The binder, an antibody Fv, covered a helical surface of a rosid pectinesterase inhibitor domain-containing protein, where charged side chains lay among aliphatic residues and tyrosines. All structures and binding effects described here were computed rather than measured, and would need to be confirmed by experiment.

Target sequence: MATTVLKNATDNLNYIEGLIKQTPDPQQERALADCAELYIPVVKYVLPQAIEALSRGHYGFAKYNIADVGKQADNCEKGFSGSSAKSPLTDRNKLVRNLSDIVVAIINVLVKG

Starting design: VH: EVQLVESGGGLIQPGGSLRLSCVVSGFTSSNPMISWIRQAPGKGLEWVSVIYGPDKIHYADSVKGRFTISRDSSQNTLYLQMNSLRAEDTAVYYCARPELKGTAWGQGTLVTVSS VL: DIQMTQSPSPLSASVGDRVTITCQASQDIYNKLNWYQQKPGKAPKLLIHDADSLEAGVPSRFSGSGSGTDFTFTISSLQPEDIATYYCQQDYSRQWTFGGGTKVEIK

Computed backbone of the complex, before any changes:
């Protein structure tokens, strides 16, 4: 499941980078660029380290980092609230958030059971 | 094309303070992930600190408590405030950006700490 | 802290030689290893990211391989313009660590 979060975050980053190249509106381009900056450390560092932590049984570290991924998806979405256009990423950010929440819930079951 | 330009280096006495700047251009984000790397003359590369997201910062043990990284998003500028400088802090200081695939680097600014 | 051990430390070779530099990580870093070329007075230039992926514009005589803890950088036929110091760098952690560098000289 955590590898599914990584796949979707990576797909979102690639999609965002594609939209940046196509977007003429400077305000929309800035919001997209800010989202890319939120997803880069998630894809490059946070999720790979959380996945390794899960394999080693370091559930507290993994849970904290995967919950942070959901927060970054929310922060990406919030960055469009000052824009004249709707977020083009709403469904994609919601999916990353929901997948992150599922993984956190699974980890909570593992440590309690 | 993203470009990183460092400035603010110079000659300073031990115990002094200096602030370096890293200006990020060709990039529209307010909160780029940026690292500071240094290289003493004739020596290798040493990571100094990183800022990512709005509030996440890490420092190398060798500079912790003496150096402070910050950003001014309105000017697309990062700062490295260096206090209580020592001779061993003499180096070229680079700002660098981790990218999904690879990295981008500035050209560096020289800091010399000497009596 | 991920230690990067790079060898050889200095290296002398002739134009046309195959040059090999190795880098060993103190833990598994998967393929998250970069190679840099640095000429005197210049910033490091990224040649290879993710162990084996050449940056755009980098000549094909440069290559990288490896995964896990053991990595190799190769110049298939050394040219005079390749005189530089080469560094490996782990990009697995945000706290980057670098190999000690390999100064390549023409004998």

Binder residues carry the prefix H: (heavy chain) or L: (light chain) and are numbered sequentially along each chain; unprefixed residues belong to the target. At the start, CDR-H1 lay along R30, A33, D34 and E37, while CDR-H3 and CDR-L3 met around K44 and Y45. Salt bridges joined H:R97 to E37, H:K56 to D68 and L:D91 to K44. Each candidate was made from the running best and compared with it.

In candidate 1, Y to G at position H:52 and S to R at position L:93 seemed to enhance predicted affinity. H:Y52 had rested against P41, whereas glycine made no lasting contact. L:R93 only grazed Y45 and Q49, as the serine had. These contacts did not explain the gain. Both swaps were carried forward.

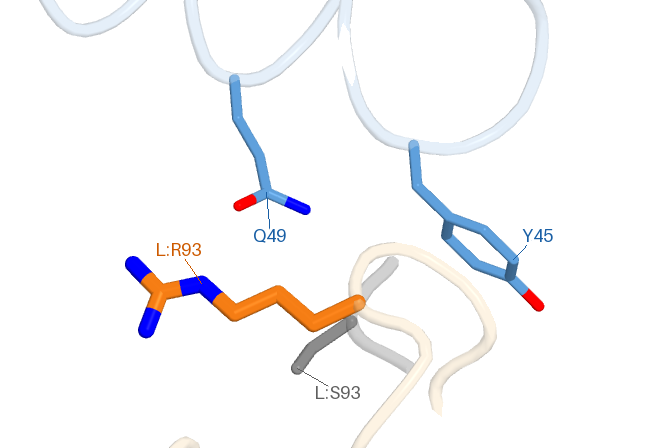
S to R at position L:93 is shown near Y45 and Q49, with the old side chain gray, the new one orange and target residues blue. Throughout, dashed lines are the polar contacts of just the one model drawn; some don't hold up in repeat predictions, and the text doesn't count them.

With S to D at position H:29, S to Y at position H:30 and L to I at position H:100 applied in candidate 2, predicted binding was greatly reduced. Both serines had hydrogen-bonded to D34, and H:L100 had packed against L13. The candidate could not be placed reliably on the target and was dropped. An aspartate beside D34 may have been repelled, but no swap was tested alone.

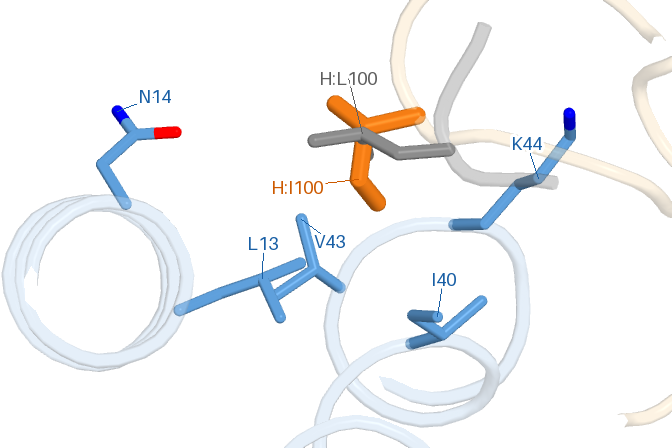
L to I at position H:100 is shown with L13, I40, V43 and K44.

Our model suggested that T to M at position H:28 and W to Y at position L:96, in candidate 3, strongly hindered recognition of the target. H:T28 had only skimmed E29, R30 and A33, whereas L:W96 had hydrogen-bonded to Y45. No dependable binding mode emerged. Tyrosine carries its donor in a different place from tryptophan and perhaps could not reproduce that bond.

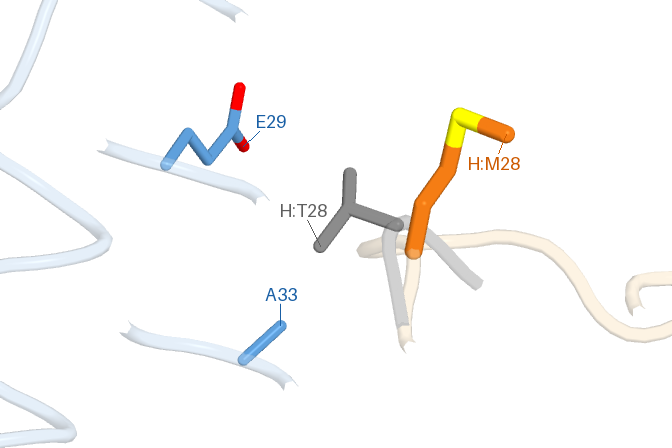
T to M at position H:28 is shown with E29 and A33.

In candidate 4, T to D at position H:28 and Y to V at position L:92 appeared to impair modelled binding severely. H:T28 had been peripheral, but L:Y92 had lain against Q49 and hydrogen-bonded to E52. Valine lacks both the reach and the hydroxyl for that role, a possible cause, although the new complex was too uncertain to inspect.

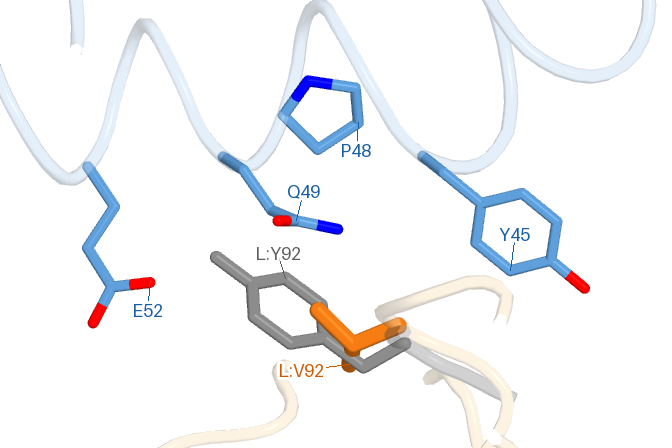
Y to V at position L:92 is overlaid on the earlier pose, with P48, Q49 and E52.

With S to R at position H:30 and D to E at position L:91 in place, candidate 5 was predicted to bind the target worse. H:S30 had made a backbone hydrogen bond to D34; the arginine instead brought positive charge close to the target's R30. L:E91 kept the salt bridge to K44 and hydrogen bond to Y45, but H:G102 lost its backbone bond to K44. Charge repulsion or crowding by the longer glutamate could have contributed.

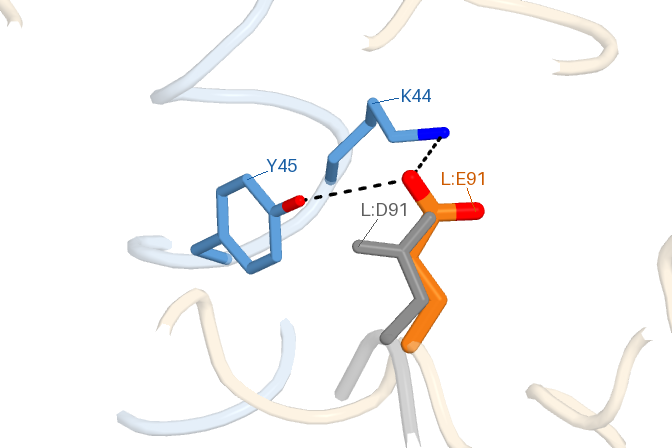
D to E at position L:91 is shown with K44 and Y45.

In candidate 6, L to D at position H:100, D to G at position L:91 and Y to R at position L:92 seemed to diminish predicted affinity sharply. The replaced residues had engaged L13, K44, Y45, Q49 and E52, and no trustworthy pose was found. Placing a charge beside nonpolar L13 and removing the acidic partner of K44 were both plausible costs.

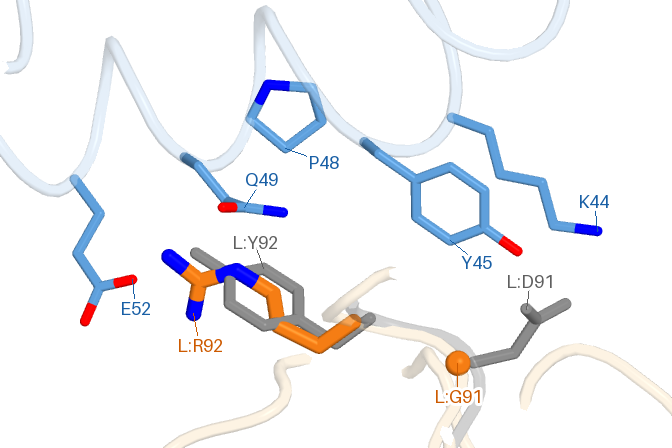
Y to R at position L:92 and D to G at position L:91 are overlaid on the earlier pose, with K44, Y45, Q49 and E52.

With T to N at position H:28 and W to I at position L:96 applied in candidate 7, computed binding was reduced. H:N28 stayed at the fringe of the interface, like the threonine. L:I96 only brushed Y45, and its side chain could not replace the tryptophan's hydrogen bond, which made this swap the likelier cause.

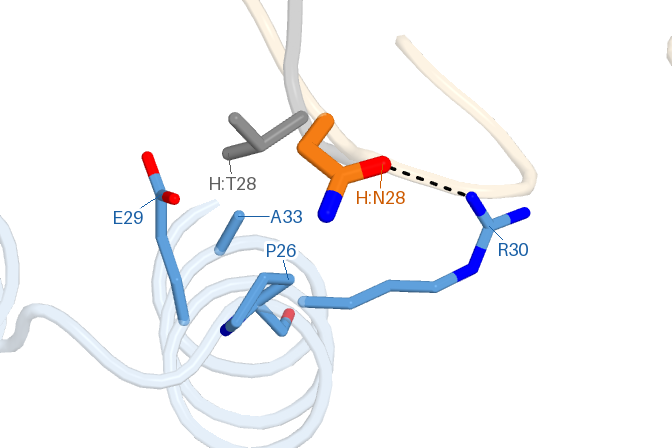
T to N at position H:28 is shown with E29, R30 and A33.

For candidate 8, our model suggested that L to G at position H:100 and Y to T at position L:92 greatly hindered recognition. Both swaps shortened side chains that had packed against the target, at L13 and Q49 respectively. Lost surface contact was a reasonable explanation, but the binder's position remained unresolved.

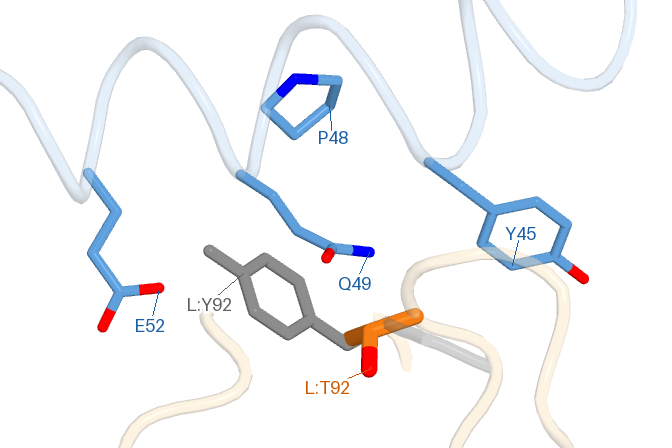
Y to T at position L:92 is overlaid on the earlier pose, with P48, Q49 and E52.

In candidate 9, P to R at position H:32, L to H at position H:100 and Y to P at position L:92 appeared to impair predicted binding. The binder adopted a different pose. Position H:100 moved from L13 to Y45, L:92 exchanged Q49 and E52 for a glancing contact with Y64, and H:32 still only skirted E37. The rearrangement obscured the part played by each swap.

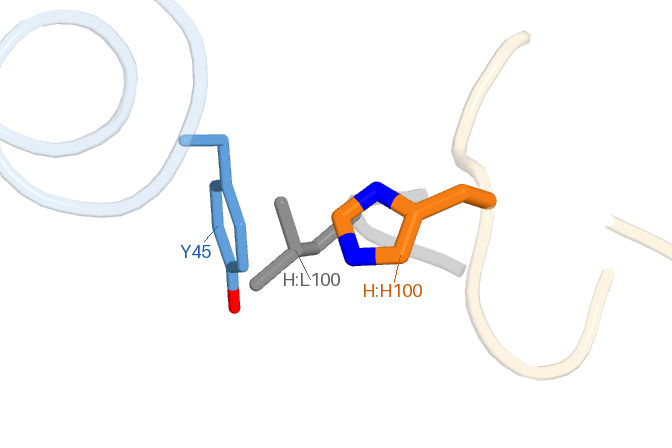
L to H at position H:100 is shown with Y45, the earlier binder overlaid on the new pose.

With R to D at position L:93 and W to Y at position L:96 in place, candidate 10 was expected to bind far worse. Position L:93 remained marginal to Y45 and Q49, and L:Y96 did not retain the hydrogen bond to Y45. Although H:T28 gained packing against A33, H:E99 and H:G102 lost their backbone bonds to K44 and H:L100 left L13. The light-chain swaps therefore seemed to unsettle the neighbouring CDR-H3.

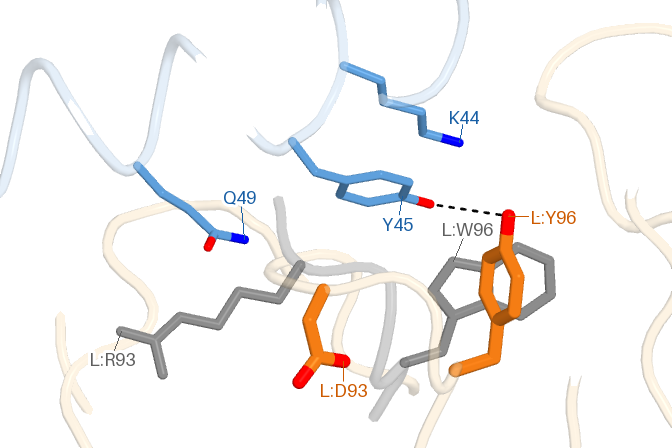
R to D at position L:93 and W to Y at position L:96 are shown with K44, Y45 and Q49.

In candidate 11, P to L at position H:32, D to Q at position L:91 and R to K at position L:94 seemed to diminish computed affinity. H:L32 packed more closely against E37, and L:K94 stayed against Y45. Neutral L:Q91 also rested on Y45 but gave up both its hydrogen bond there and the K44 salt bridge, while a backbone bond to K44 passed from H:G102 to H:L100. The lost charge pair may have outweighed the added packing.

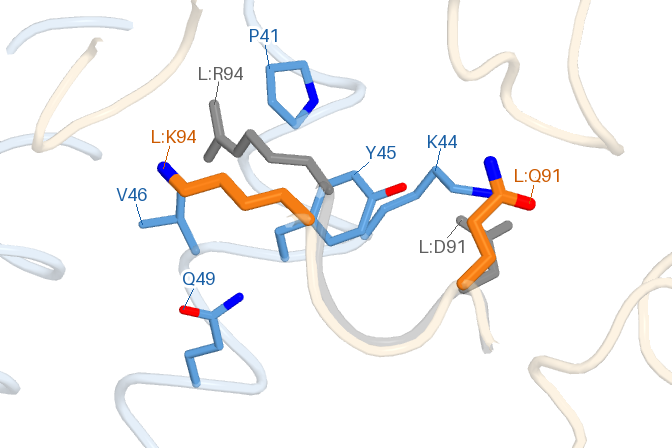
D to Q at position L:91 and R to K at position L:94 are shown with K44, Y45 and Q49.

With P to S at position H:32, E to R at position H:99 and Y to R at position L:92 applied in candidate 12, predicted binding was enhanced. H:S32 settled against E37, which proline had scarcely reached. H:R99 kept the backbone bond to K44 despite the charge reversal, and L:R92 leaned on P48 in place of Q49 and E52. New packing of H:N31 against L38 and H:P98 against I40 came at the expense of the H:S29 contact with A33 and the backbone bonds of H:S30 to D34 and H:M33 to E37. Removing proline may have let CDR-H1 reseat, though no swap could be credited alone. All three entered the running best.

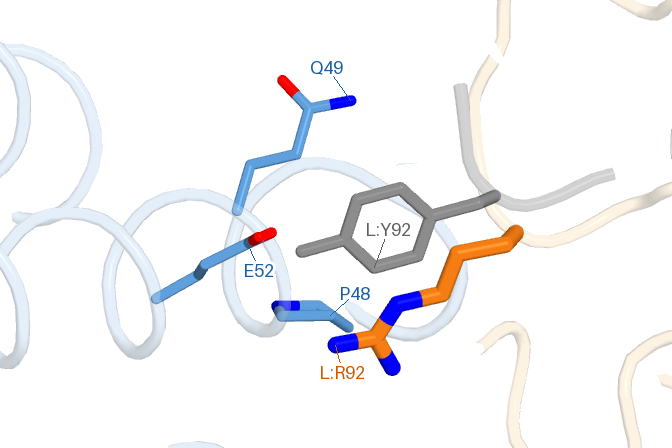
Y to R at position L:92 is shown with P48, Q49 and E52.

Our model suggested that K to Y at position H:56 and R to I at position L:92, in candidate 13, severely hindered recognition. H:K56 had paired with D68, and L:R92 had covered P48. No credible complex was obtained. Tyrosine cannot form the salt bridge, and the shorter, branched isoleucine may have fitted P48 poorly.

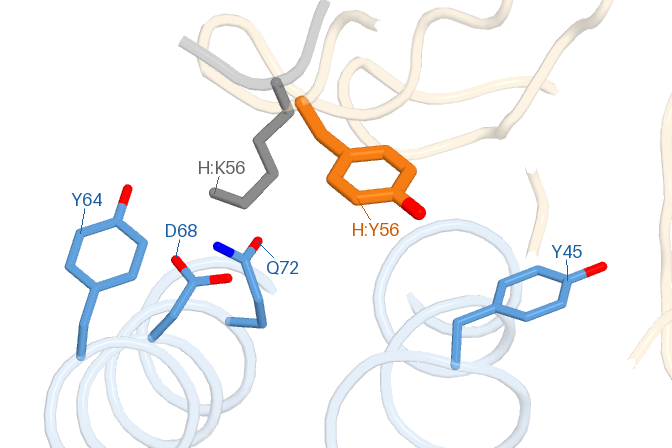
K to Y at position H:56 is overlaid on the earlier pose, with Y64, D68 and Q72.

In candidate 14, S to P at position H:32 and D to Y at position L:91 appeared to impair predicted binding greatly. The serine had contacted E37, and the aspartate had held K44 and Y45; the new contacts could not be established. Since earlier running bests had accommodated proline at H:32, suspicion fell mainly on the bulky, uncharged tyrosine.

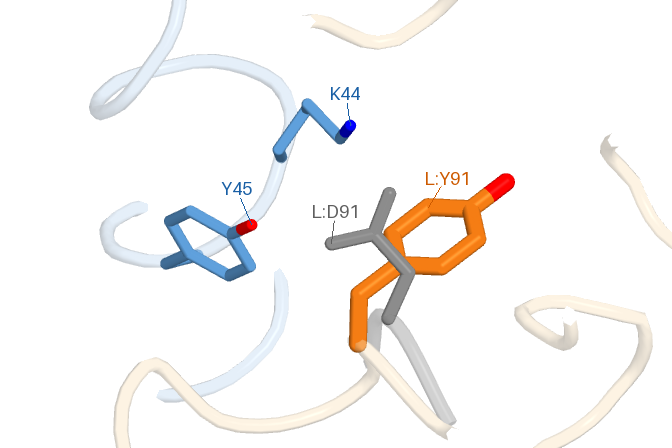
D to Y at position L:91 is overlaid on the earlier pose, with K44 and Y45.

With G to W at position H:102, Q to T at position L:27 and D to Q at position L:91 in place, candidate 15 was predicted to bind far worse. The pose changed: H:W102 had no stable contact, and L:Q91 hydrogen-bonded to the target's Q27 and R30. Position L:27 had no steady partner before or after. Replacing H:G102 and L:D91 together probably released their shared hold on K44.

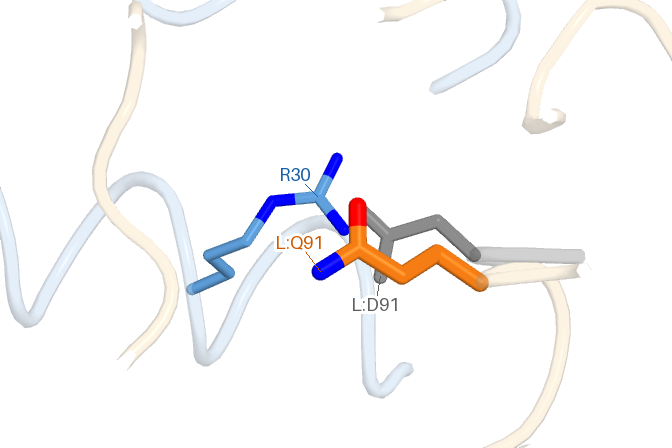
D to Q at position L:91 is shown with R30, the earlier binder overlaid on the new pose.

In candidate 16, L to I at position H:100 and D to E at position L:91 seemed to diminish modelled affinity. Isoleucine kept the contact with L13 but not V43, and H:M33 lost its packing against P41. L:E91 again preserved the bonds to K44 and Y45. As both swaps conserved chemistry, the decline suggested sensitivity to side-chain branching or length.

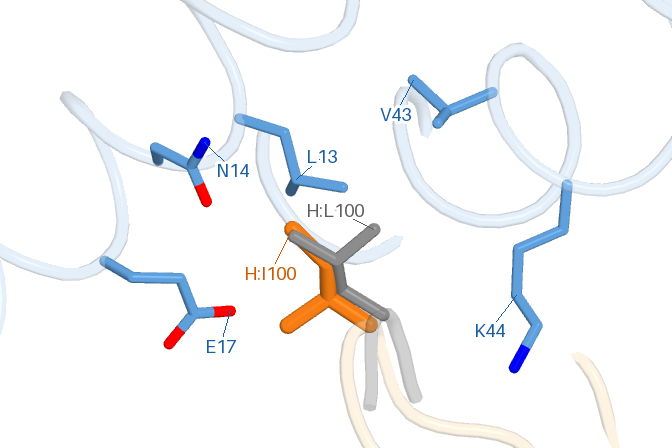
L to I at position H:100 is shown with L13, V43 and K44.

With P to V at position H:98 and R to P at position L:94 applied in candidate 17, predicted binding was enhanced. H:V98 packed against K44 and Y45, where proline had met I40 and Y45, and L:P94 maintained the contact with Y45. H:N31 gained a hydrogen bond to the D34 backbone and packing against E37, while H:L100 reached K44. Compact nonpolar residues may have fitted the loops more closely to the helix. Both swaps were kept.

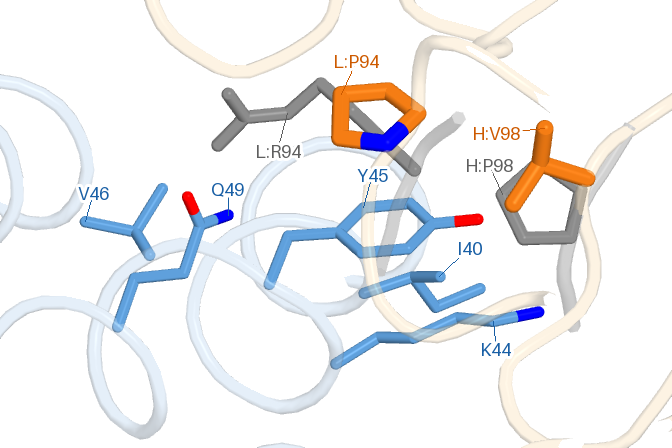
P to V at position H:98 and R to P at position L:94 are shown with I40, K44 and Y45.

Candidate 17 was the best design overall and was predicted to bind far better than the start. It carried H:S32, H:G52, H:V98, H:R99, L:R92, L:R93 and L:P94.

Final design: VH: EVQLVESGGGLIQPGGSLRLSCVVSGFTSSNSMISWIRQAPGKGLEWVSVIGGPDKIHYADSVKGRFTISRDSSQNTLYLQMNSLRAEDTAVYYCARVRLKGTAWGQGTLVTVSS VL: DIQMTQSPSPLSASVGDRVTITCQASQDIYNKLNWYQQKPGKAPKLLIHDADSLEAGVPSRFSGSGSGTDFTFTISSLQPEDIATYYCQQDRRPQWTFGGGTKVEIK

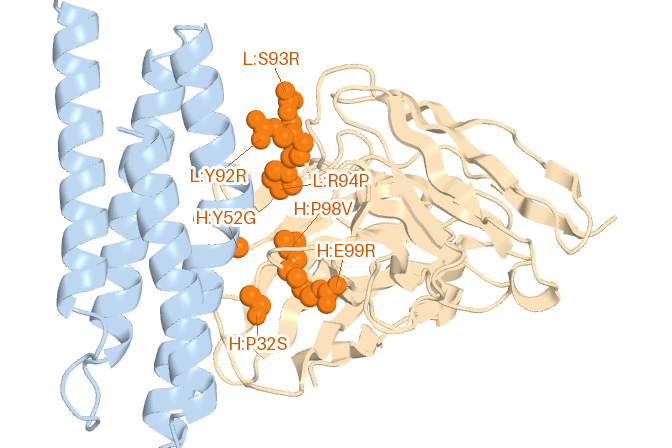
The final complex is shown with the target pale blue, the binder pale orange and side chains that differ from the start as orange spheres.

The predictions favored a binder centred on K44 and Y45. A short acid at L:91 engaged both, tryptophan at L:96 hydrogen-bonded to Y45, and H:99 and glycine H:102 made backbone bonds to K44. Nonpolar H:M33, H:V98 and L:P94 surrounded Y45, while leucine at H:100 covered L13, I40 and V43. Around this core, the favored design offered small polar residues at H:29 to H:32 to D34 and E37, and basic residues at H:97, H:56 and L:92, which in the final complex formed salt bridges with E37, D68 and E52 respectively.

Because swaps always came in groups, preferences at single positions remained inferences. Every candidate that replaced L:D91, L:W96 or H:L100 was predicted to bind worse, even when the swap was conservative. The predictions also argued, more tentatively, against like charges facing R30 or D34, bulk at H:102 and loss of the positive charge at H:56.